The target is a type II toxin-antitoxin system RelE/ParE family toxin from Coriobacteriales.

Target sequence: MDKLYATKKLEEICTDEKKCRRMRPDIAKGIKLRHNALETAYDLDDLTSLDLGGRWHQLHGNRKNQWAGKLTKNYRIIVEPINGSIKVTEIEKTTDKASAIKVISIEDYH

Starting nanobody, numbered sequentially along the chain: QVQLVESGGGLVQVGGSLRLSCVVSGSIDDDYSIGWYRQAPGKRREMVADILARDKTKYAGSVKGRFTISRDNAKKTSYLQMNNVKPEDTGVYYCRLIFDGDYWGQGTQVTVSS

This is the structural model for those sequences.
């Protein structure tokens, strides 16, 4: 999937492995694993089968468009699908299929 | 505390133009995303346009070429220029900001009349 980032700080943590290991050694391994899976997966549904270690799950309520992937026991990476991506497939889900995702936060689930 | 106030909604005729504004108040730097979402009656809320990291922009396919998103960091304001509006553009338009949290405005109504 194509990835977009809500902030430059998120982009740096996700894409600069050396900086991530220096700044956030606690989540760096998890970030690499989840980010590689996001790169490889066709869509969010595919991601749950592809990346079992990520324990990817859809959030509830007003966050039900968002998905969480495991970084550590307590930390999660939060993403959501983007409609109207750079490369749109013929099929929009409505069952729509997302062609890109937005990385929106790293959260402490304690 | 970050707050968002939308303005500029109202009644517009098919083929007309409208400009929405979203003013951000509170303590933020320039490293944020800001976007516009809309919800038509009986429909889910959908992304219309986003400005993301490094000013990368995304548009919903239904508005591409007709709507333009912009921002003015000095004024902490985002604009949605809506041109050549269609009846399908009717709905409540929400501003969304992602910074240290995920913030939404209260929405502004846009009604496209024939």
């Amino acid at each position: 999937m194509d990835k977009l980032y809500a902030t430059k700080k998120l982009e740096e943590i996700c894409t600069d492995e050396k900086k991530c290991r220096r700044m956030r050694p606690d989540i760096a391994k998890g970030i690499k694993l989840r980010h590689n899976a996001l790169e490889t997966a066709y869509d969010l549904d595919d991601l749950t089968s592809l990346d079992l270690g990520g324990r990817w799950h859809q959030l509830h309520g007003n966050r039900k468009n968002q998905w969480a992937g495991k970084l550590t026991k307590n930390y999660r990476i939060i993403v959501e699908p983007i409609n109207g991506s750079i490369k749109v497939t013929e099929i929009e889900k409505t069952t729509d299929k997302a062609s890109a995702i937005k990385v929106i936060s790293i959260e402490d689930y304690h | 505390q970050v707050q968002l106030v939308e303005s500029g909604g109202g009644l517009v005729q098919v083929g007309g133009s409208l400009r929405l504004s979203c003013v951000v108040s509170g303590s933020i730097d320039d490293d944020y995303s800001i976007g516009w979402y809309r919800q038509a009656p009986g429909k889910r809320r959908e992304m219309v346009a986003d400005i993301l990291a490094r000013d990368k922009t995304k548009y919903a396919g239904s508005v591409k070429g007709r709507f333009t998103i912009s921002r003015d960091n000095a004024k902490k304001t985002s604009y949605l220029q809506m041109n050549n509006v269609k009846p399908e553009d009717t709905g409540v338009y929400y501003c969304r900001l992602i910074f240290d949290g995920d913030y939404w405005g209260q929405g502004t109504q846009v009604t496209v009349s024939s």

All structures and binding outcomes here were predicted by a model, not measured.

The first step was L52Y in the binder's CDR2, where leucine lay against target L4 and K102. The variant was superior to the starting design by the score and became the incumbent. Tyrosine kept both contacts and reached target I82, while binder S33 gained a hydrogen bond to target K102. The ring probably covered this largely nonpolar patch more fully.

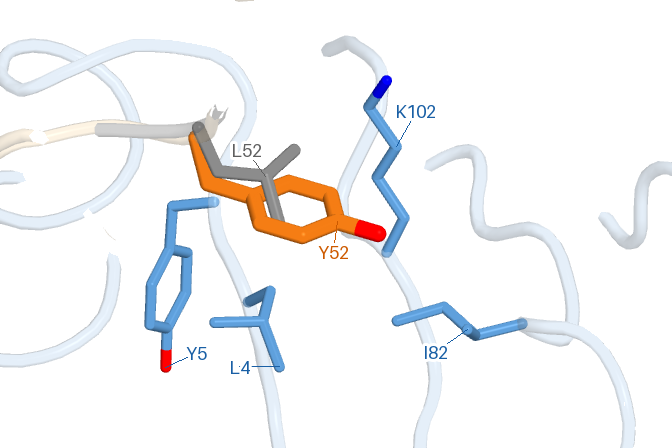
L52Y near target L4, Y5, I82 and K102, with the old side chain gray, the new one orange and target residues blue. Only one of the repeated predictions is pictured each time, with dashes for its possible hydrogen bonds; only those that persist from model to model count as bonds in the text.

F99L changed a CDR3 phenylalanine that only grazed target T7. It proved far inferior by the score. The model could not place the binder with confidence, a result that so faint a contact did not explain.

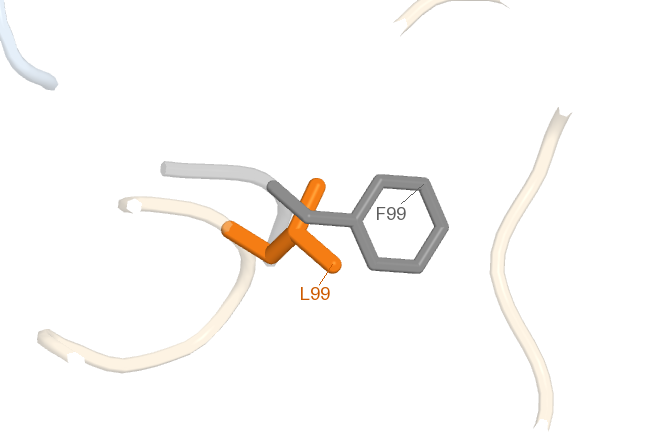
F99L in an overlay of the two binders, with no target residue near enough to draw.

Y52F removed the hydroxyl from the ring resting on target L4, I82 and K102. The score was essentially unchanged, and Y52 stayed. Phenylalanine held those contacts and added target Y5, which suggested that the ring mattered more than its hydroxyl.

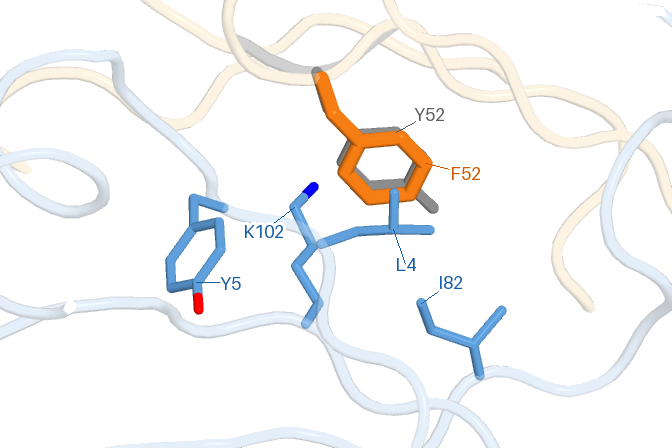
Y52F beside target L4, Y5, I82 and K102.

Next came R54P+I98D. In CDR2, R54 had touched target K8 and formed salt bridges with E11 and E12; in CDR3, I98 had sat against target A6, K102 and I104. The pair was inferior to the incumbent. The binder docked differently, with P54 making no lasting contact and D98 pairing with target R34, near D51 and G53. A charge on a nonpolar patch or a proline constraining the loop could each have been responsible.

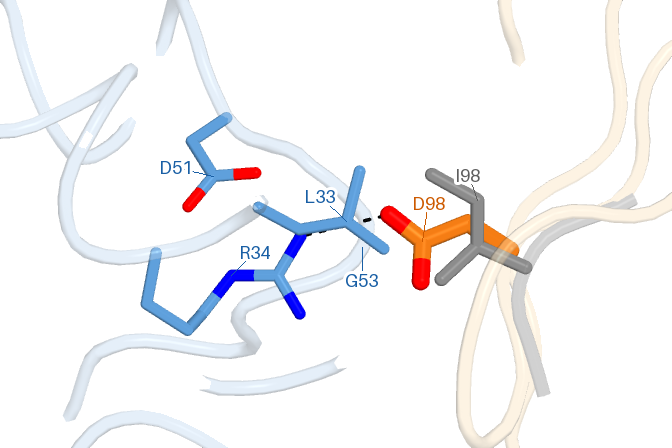
I98D near target L33, R34, D51 and G53, with the old binder overlaid on the new pose.

D31G stripped the side chain from a CDR1 aspartate that touched target T7 and K8 and hydrogen-bonded to the backbone of K8 and K9. By the score, it was far inferior. The binder took up another pose, in which G31 merely brushed target T40. Aspartate suits the exposed backbone NH groups at the start of a helix, so it had probably served as an anchor.

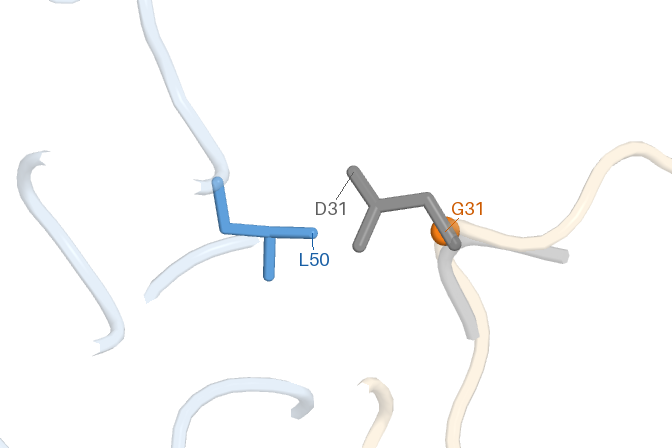
D31G near target L50, with the old binder overlaid on the new pose.

In CDR3, R96N replaced an arginine that formed a salt bridge with target E80 while lying near the like-charged K102. The result was far inferior. Short, neutral N96 hardly reached target K102, and the bridge to E80 was gone, as was the one from binder R54 to target E12. Pairing with E80 apparently outweighed any repulsion from the lysine.

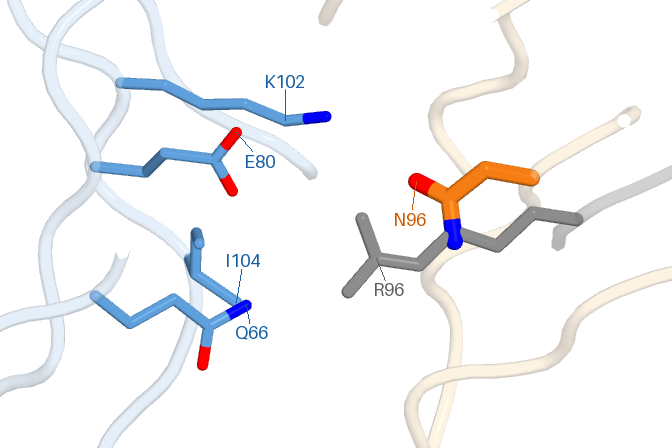
R96N among target Q66, E80, K102 and I104.

I98V shortened the CDR3 side chain lying on target A6, K102 and I104. This variant was superior by the score and took over as incumbent. V98 touched only A6, and binder Y52 lost target I82 and K102, so the contacts did not account for the gain. A smaller side chain that remained nonpolar may simply have fitted more easily.

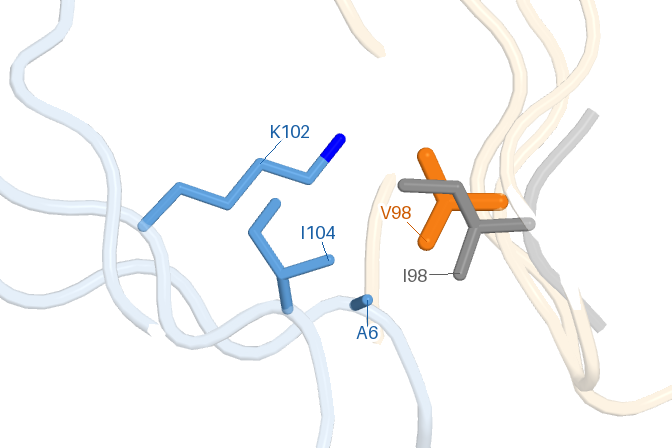
I98V next to target A6, K102 and I104.

A53Q enlarged a CDR2 alanine that made a backbone-to-backbone hydrogen bond with target Y5 and touched Y5, T7 and E11. The score rated it far inferior. Glutamine still bonded to the Y5 backbone, lay against T7 and K8, and hydrogen-bonded to E11, while binder R54 lost its bridge to that glutamate. There may have been too little room for a long side chain where the backbones met.

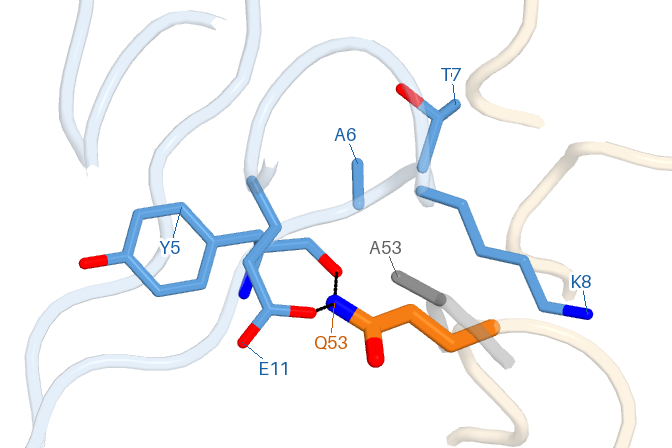
A53Q alongside target Y5, A6, T7, K8 and E11.

K58Y exchanged a CDR2 lysine that paired with target D2 and rested on L4. It came out about level with the incumbent and was not kept. Tyrosine gave up the salt bridge but covered target L4 and A100, plausibly an even trade of charge pairing for nonpolar contact.

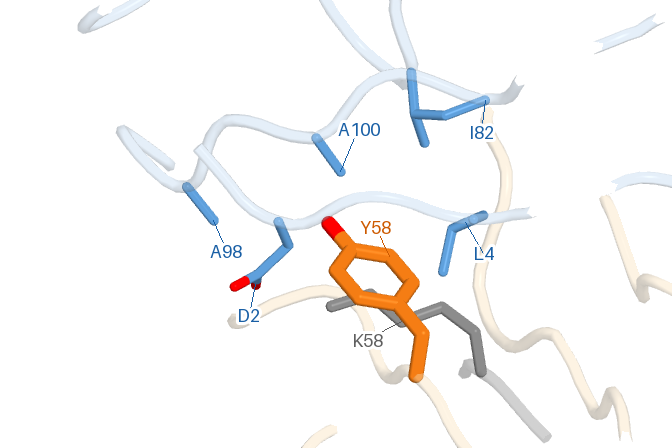
K58Y with target D2, L4, I82, A98 and A100.

Y52M+R54Q changed two CDR2 residues: the tyrosine on target L4, and the arginine that touched target K8 and bridged to E11 and E12. Together they were far inferior by the score. M52 met L4 and K102, and Q54 kept only K8. The pose shifted, breaking the backbone hydrogen bonds from binder A53 to target Y5 and from binder M47 to target N83. Neither change could be blamed individually.

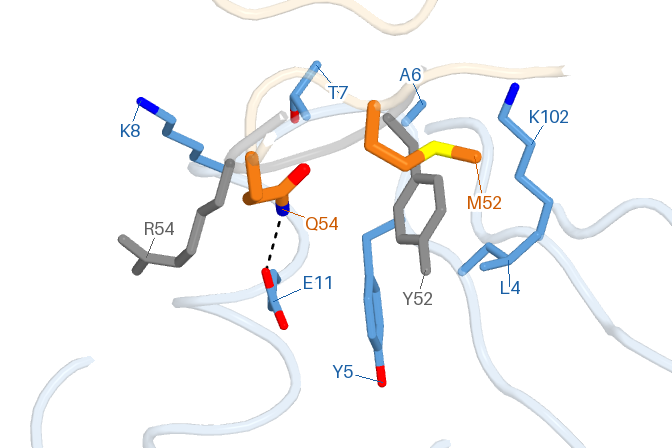
Y52M+R54Q near target L4, Y5, A6, T7, K8, E11 and K102.

R54G then removed that arginine's side chain, which had met target K8, E11 and E12. The score hardly moved, and R54 was retained. Glycine only skimmed K8, while binder Y52 regained target I82 and K102. The salt bridges thus seemed dispensable, hinting that the setbacks with R54P and R54Q arose from the accompanying changes or the particular replacements.

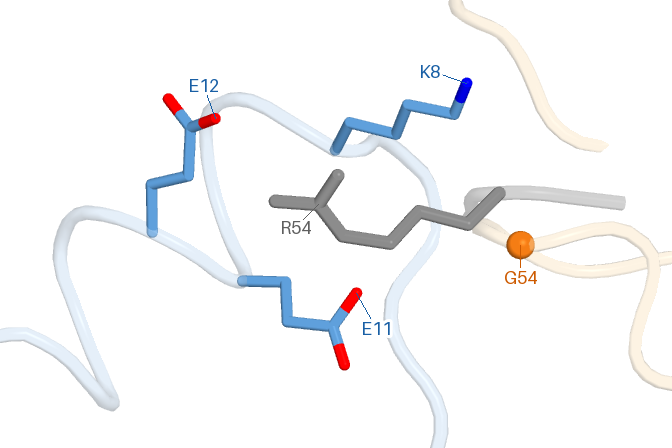
R54G facing target K8, E11 and E12.

S33L altered a CDR1 serine that touched target A6, bonded to it backbone to backbone, and hydrogen-bonded to K102. It was far inferior to the incumbent. Leucine preserved the A6 contacts but lost the bond to K102, although binder Y37 formed one instead. The site probably called for a small, polar side chain.

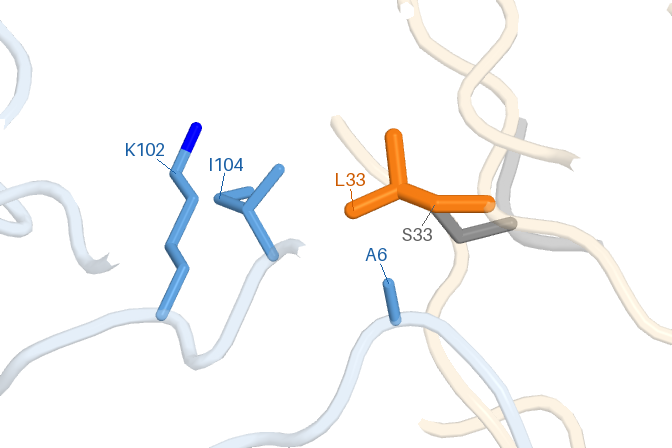
S33L beside target A6, K102 and I104.

F99I returned to the CDR3 phenylalanine at the fringe of target T7. The score showed no real difference, so F99 remained. Isoleucine touched T7 just as lightly. An aromatic ring was evidently not required, but the contacts gave no reason why isoleucine was tolerated when leucine was not.

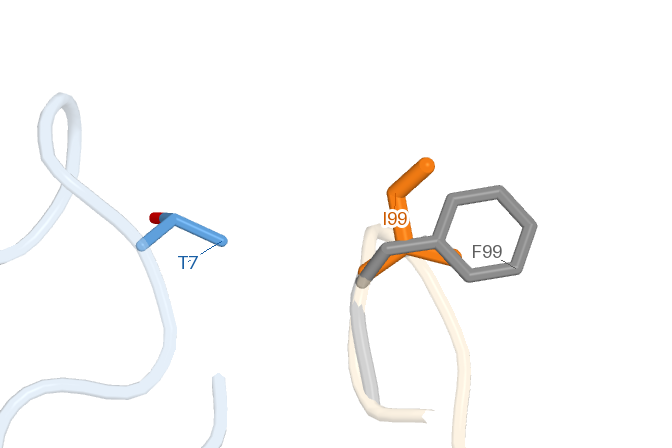
F99I near target T7.

The next step combined K58Y+D102S. Binder K58 had paired with target D2 and touched L4, while D102 in CDR3 had hydrogen-bonded to target Q66 close to the like-charged E80. The combination was superior by the score and became the incumbent. Y58 lay against target D2, L4 and A100 and hydrogen-bonded to S99, S102 had no persistent contact, and framework R44 gained a salt bridge to target D96. Because K58Y alone had been neutral, removing the negative charge near E80 probably helped, either by itself or together with the tyrosine.

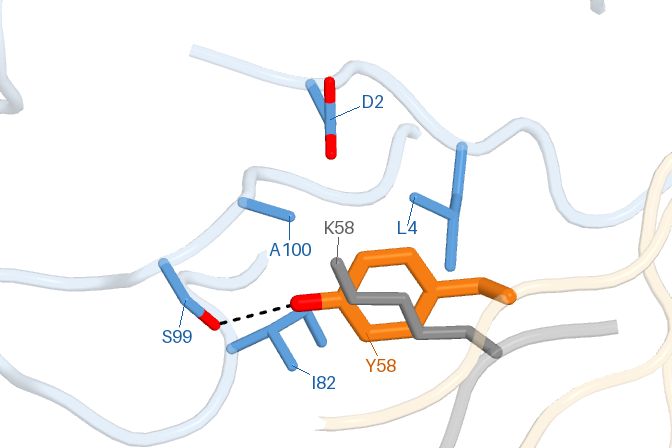
K58Y among target D2, L4, I82, S99 and A100.

Y52L restored the original leucine in place of the ring, which now lay on target L4 and Y5. The reversion was inferior. L52 touched L4 and K102 but not Y5, and binder D50 lost its contact with target L4. This again suggested that a ring suited the patch better.

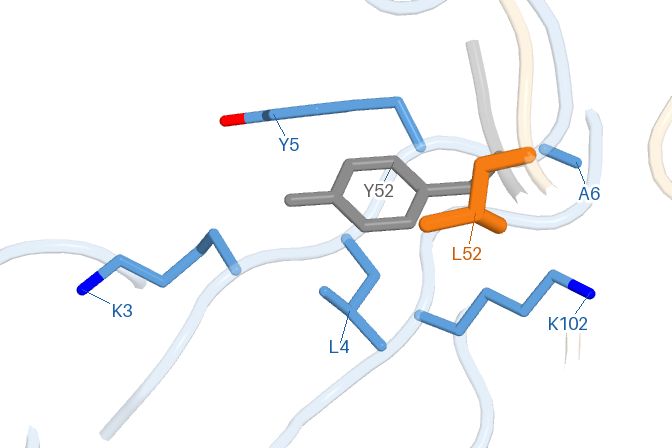
Y52L near target K3, L4, Y5, A6 and K102.

Y52W put a larger ring at the same spot over target L4 and Y5. It was far inferior by the score. Tryptophan kept both contacts and hydrogen-bonded to target E11, but binder A53 lost its backbone bond to target Y5, and binder R44 its bridge to target D96. The extra bulk may have pushed the backbones apart.

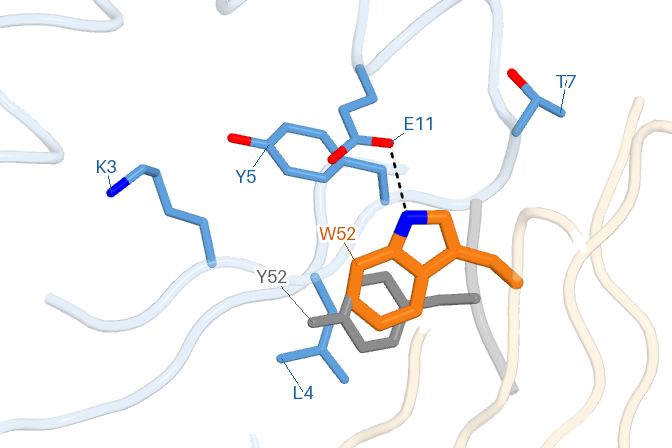
Y52W against target K3, L4, Y5, T7 and E11.

D50L replaced a CDR2 aspartate that touched target L4 and formed a salt bridge with K102. The variant was far inferior, and no reliable pose emerged for it. Leucine would have left the lysine without its charged partner, a likely cost at the center of the interface.

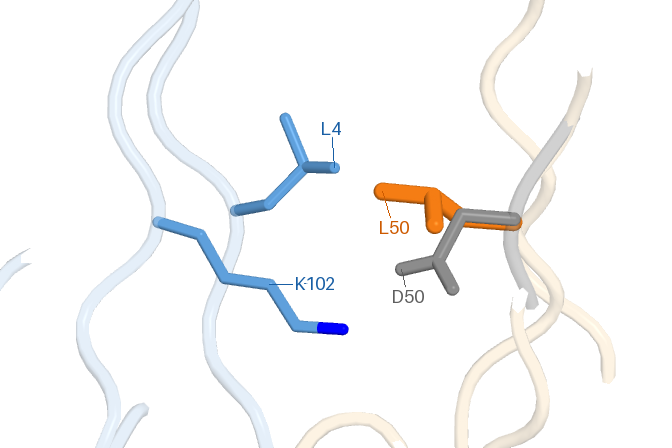
D50L in an overlay of the two binders, near target L4 and K102.

D31N+Y58F altered the CDR1 aspartate bonded to the backbone of target K8 and K9, along with the CDR2 tyrosine that covered target D2, L4 and A100 and bonded to S99. By the score, the pair was inferior. N31 only grazed target T7, and F58 touched L4, I82 and A100 without the S99 bond. Both positions lost hydrogen bonds, so either could have contributed.

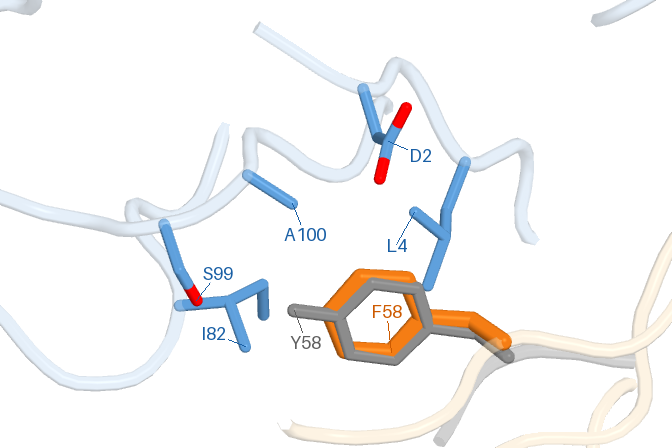
Y58F with target D2, L4, I82, S99 and A100.

S33I placed a branched side chain where the CDR1 serine bonded to the backbone of target A6 and to K102. The score put it far below the incumbent. The complex could not be modelled with confidence. As with leucine, added bulk and the missing hydroxyl were plausible causes.

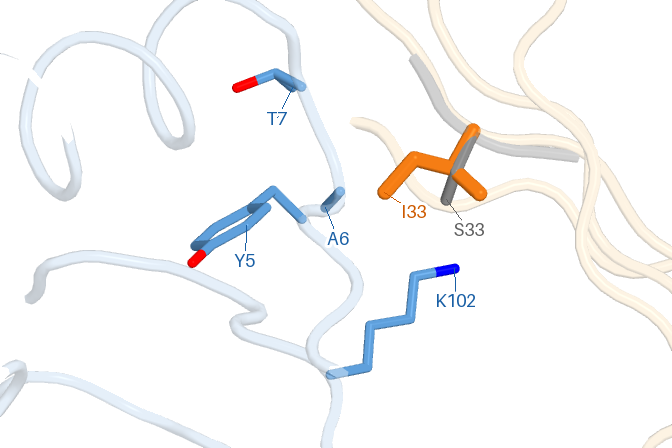
S33I in an overlay of the two binders, near target Y5, A6, T7 and K102.

The best design overall carried L52Y+K58Y+I98V+D102S. It was far superior to the starting design by the score, with a confidently predicted interface.

Final sequence: QVQLVESGGGLVQVGGSLRLSCVVSGSIDDDYSIGWYRQAPGKRREMVADIYARDKTYYAGSVKGRFTISRDNAKKTSYLQMNNVKPEDTGVYYCRLVFDGSYWGQGTQVTVSS

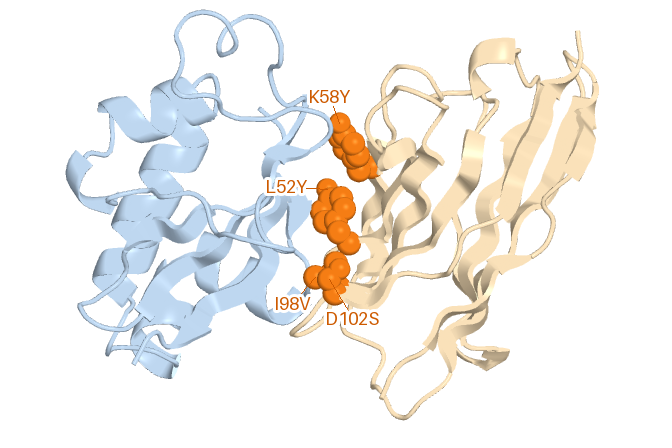
The final complex, with the target pale blue, the binder pale orange and the side chains that differ from the start as orange spheres.

The predictions favored a binder that lay closely along target L4 to K9 and matched the charges nearby. Small residues suited the backbone contacts: alanine at binder position 53 opposite target Y5, and serine at 33 opposite target A6, where it also bonded to K102. The model preferred binder D31 at the backbone of target K8 and K9, binder D50 against target K102, and binder R96 against target E80. Around target L4, it favored a single aromatic ring at binder position 52, with tyrosine at 58 helpful only in company with serine at 102. Valine at binder position 98 suited target A6 and I104, whereas the salt bridges from binder R54 appeared optional.

The predictions argued against larger side chains at binder positions 33 and 53, leucine or tryptophan at 52, leucine at 99, and loss of the charged residues at 31, 50 and 96. More tentatively, they also disfavored an acidic residue at binder position 98, or at 102 beside target E80.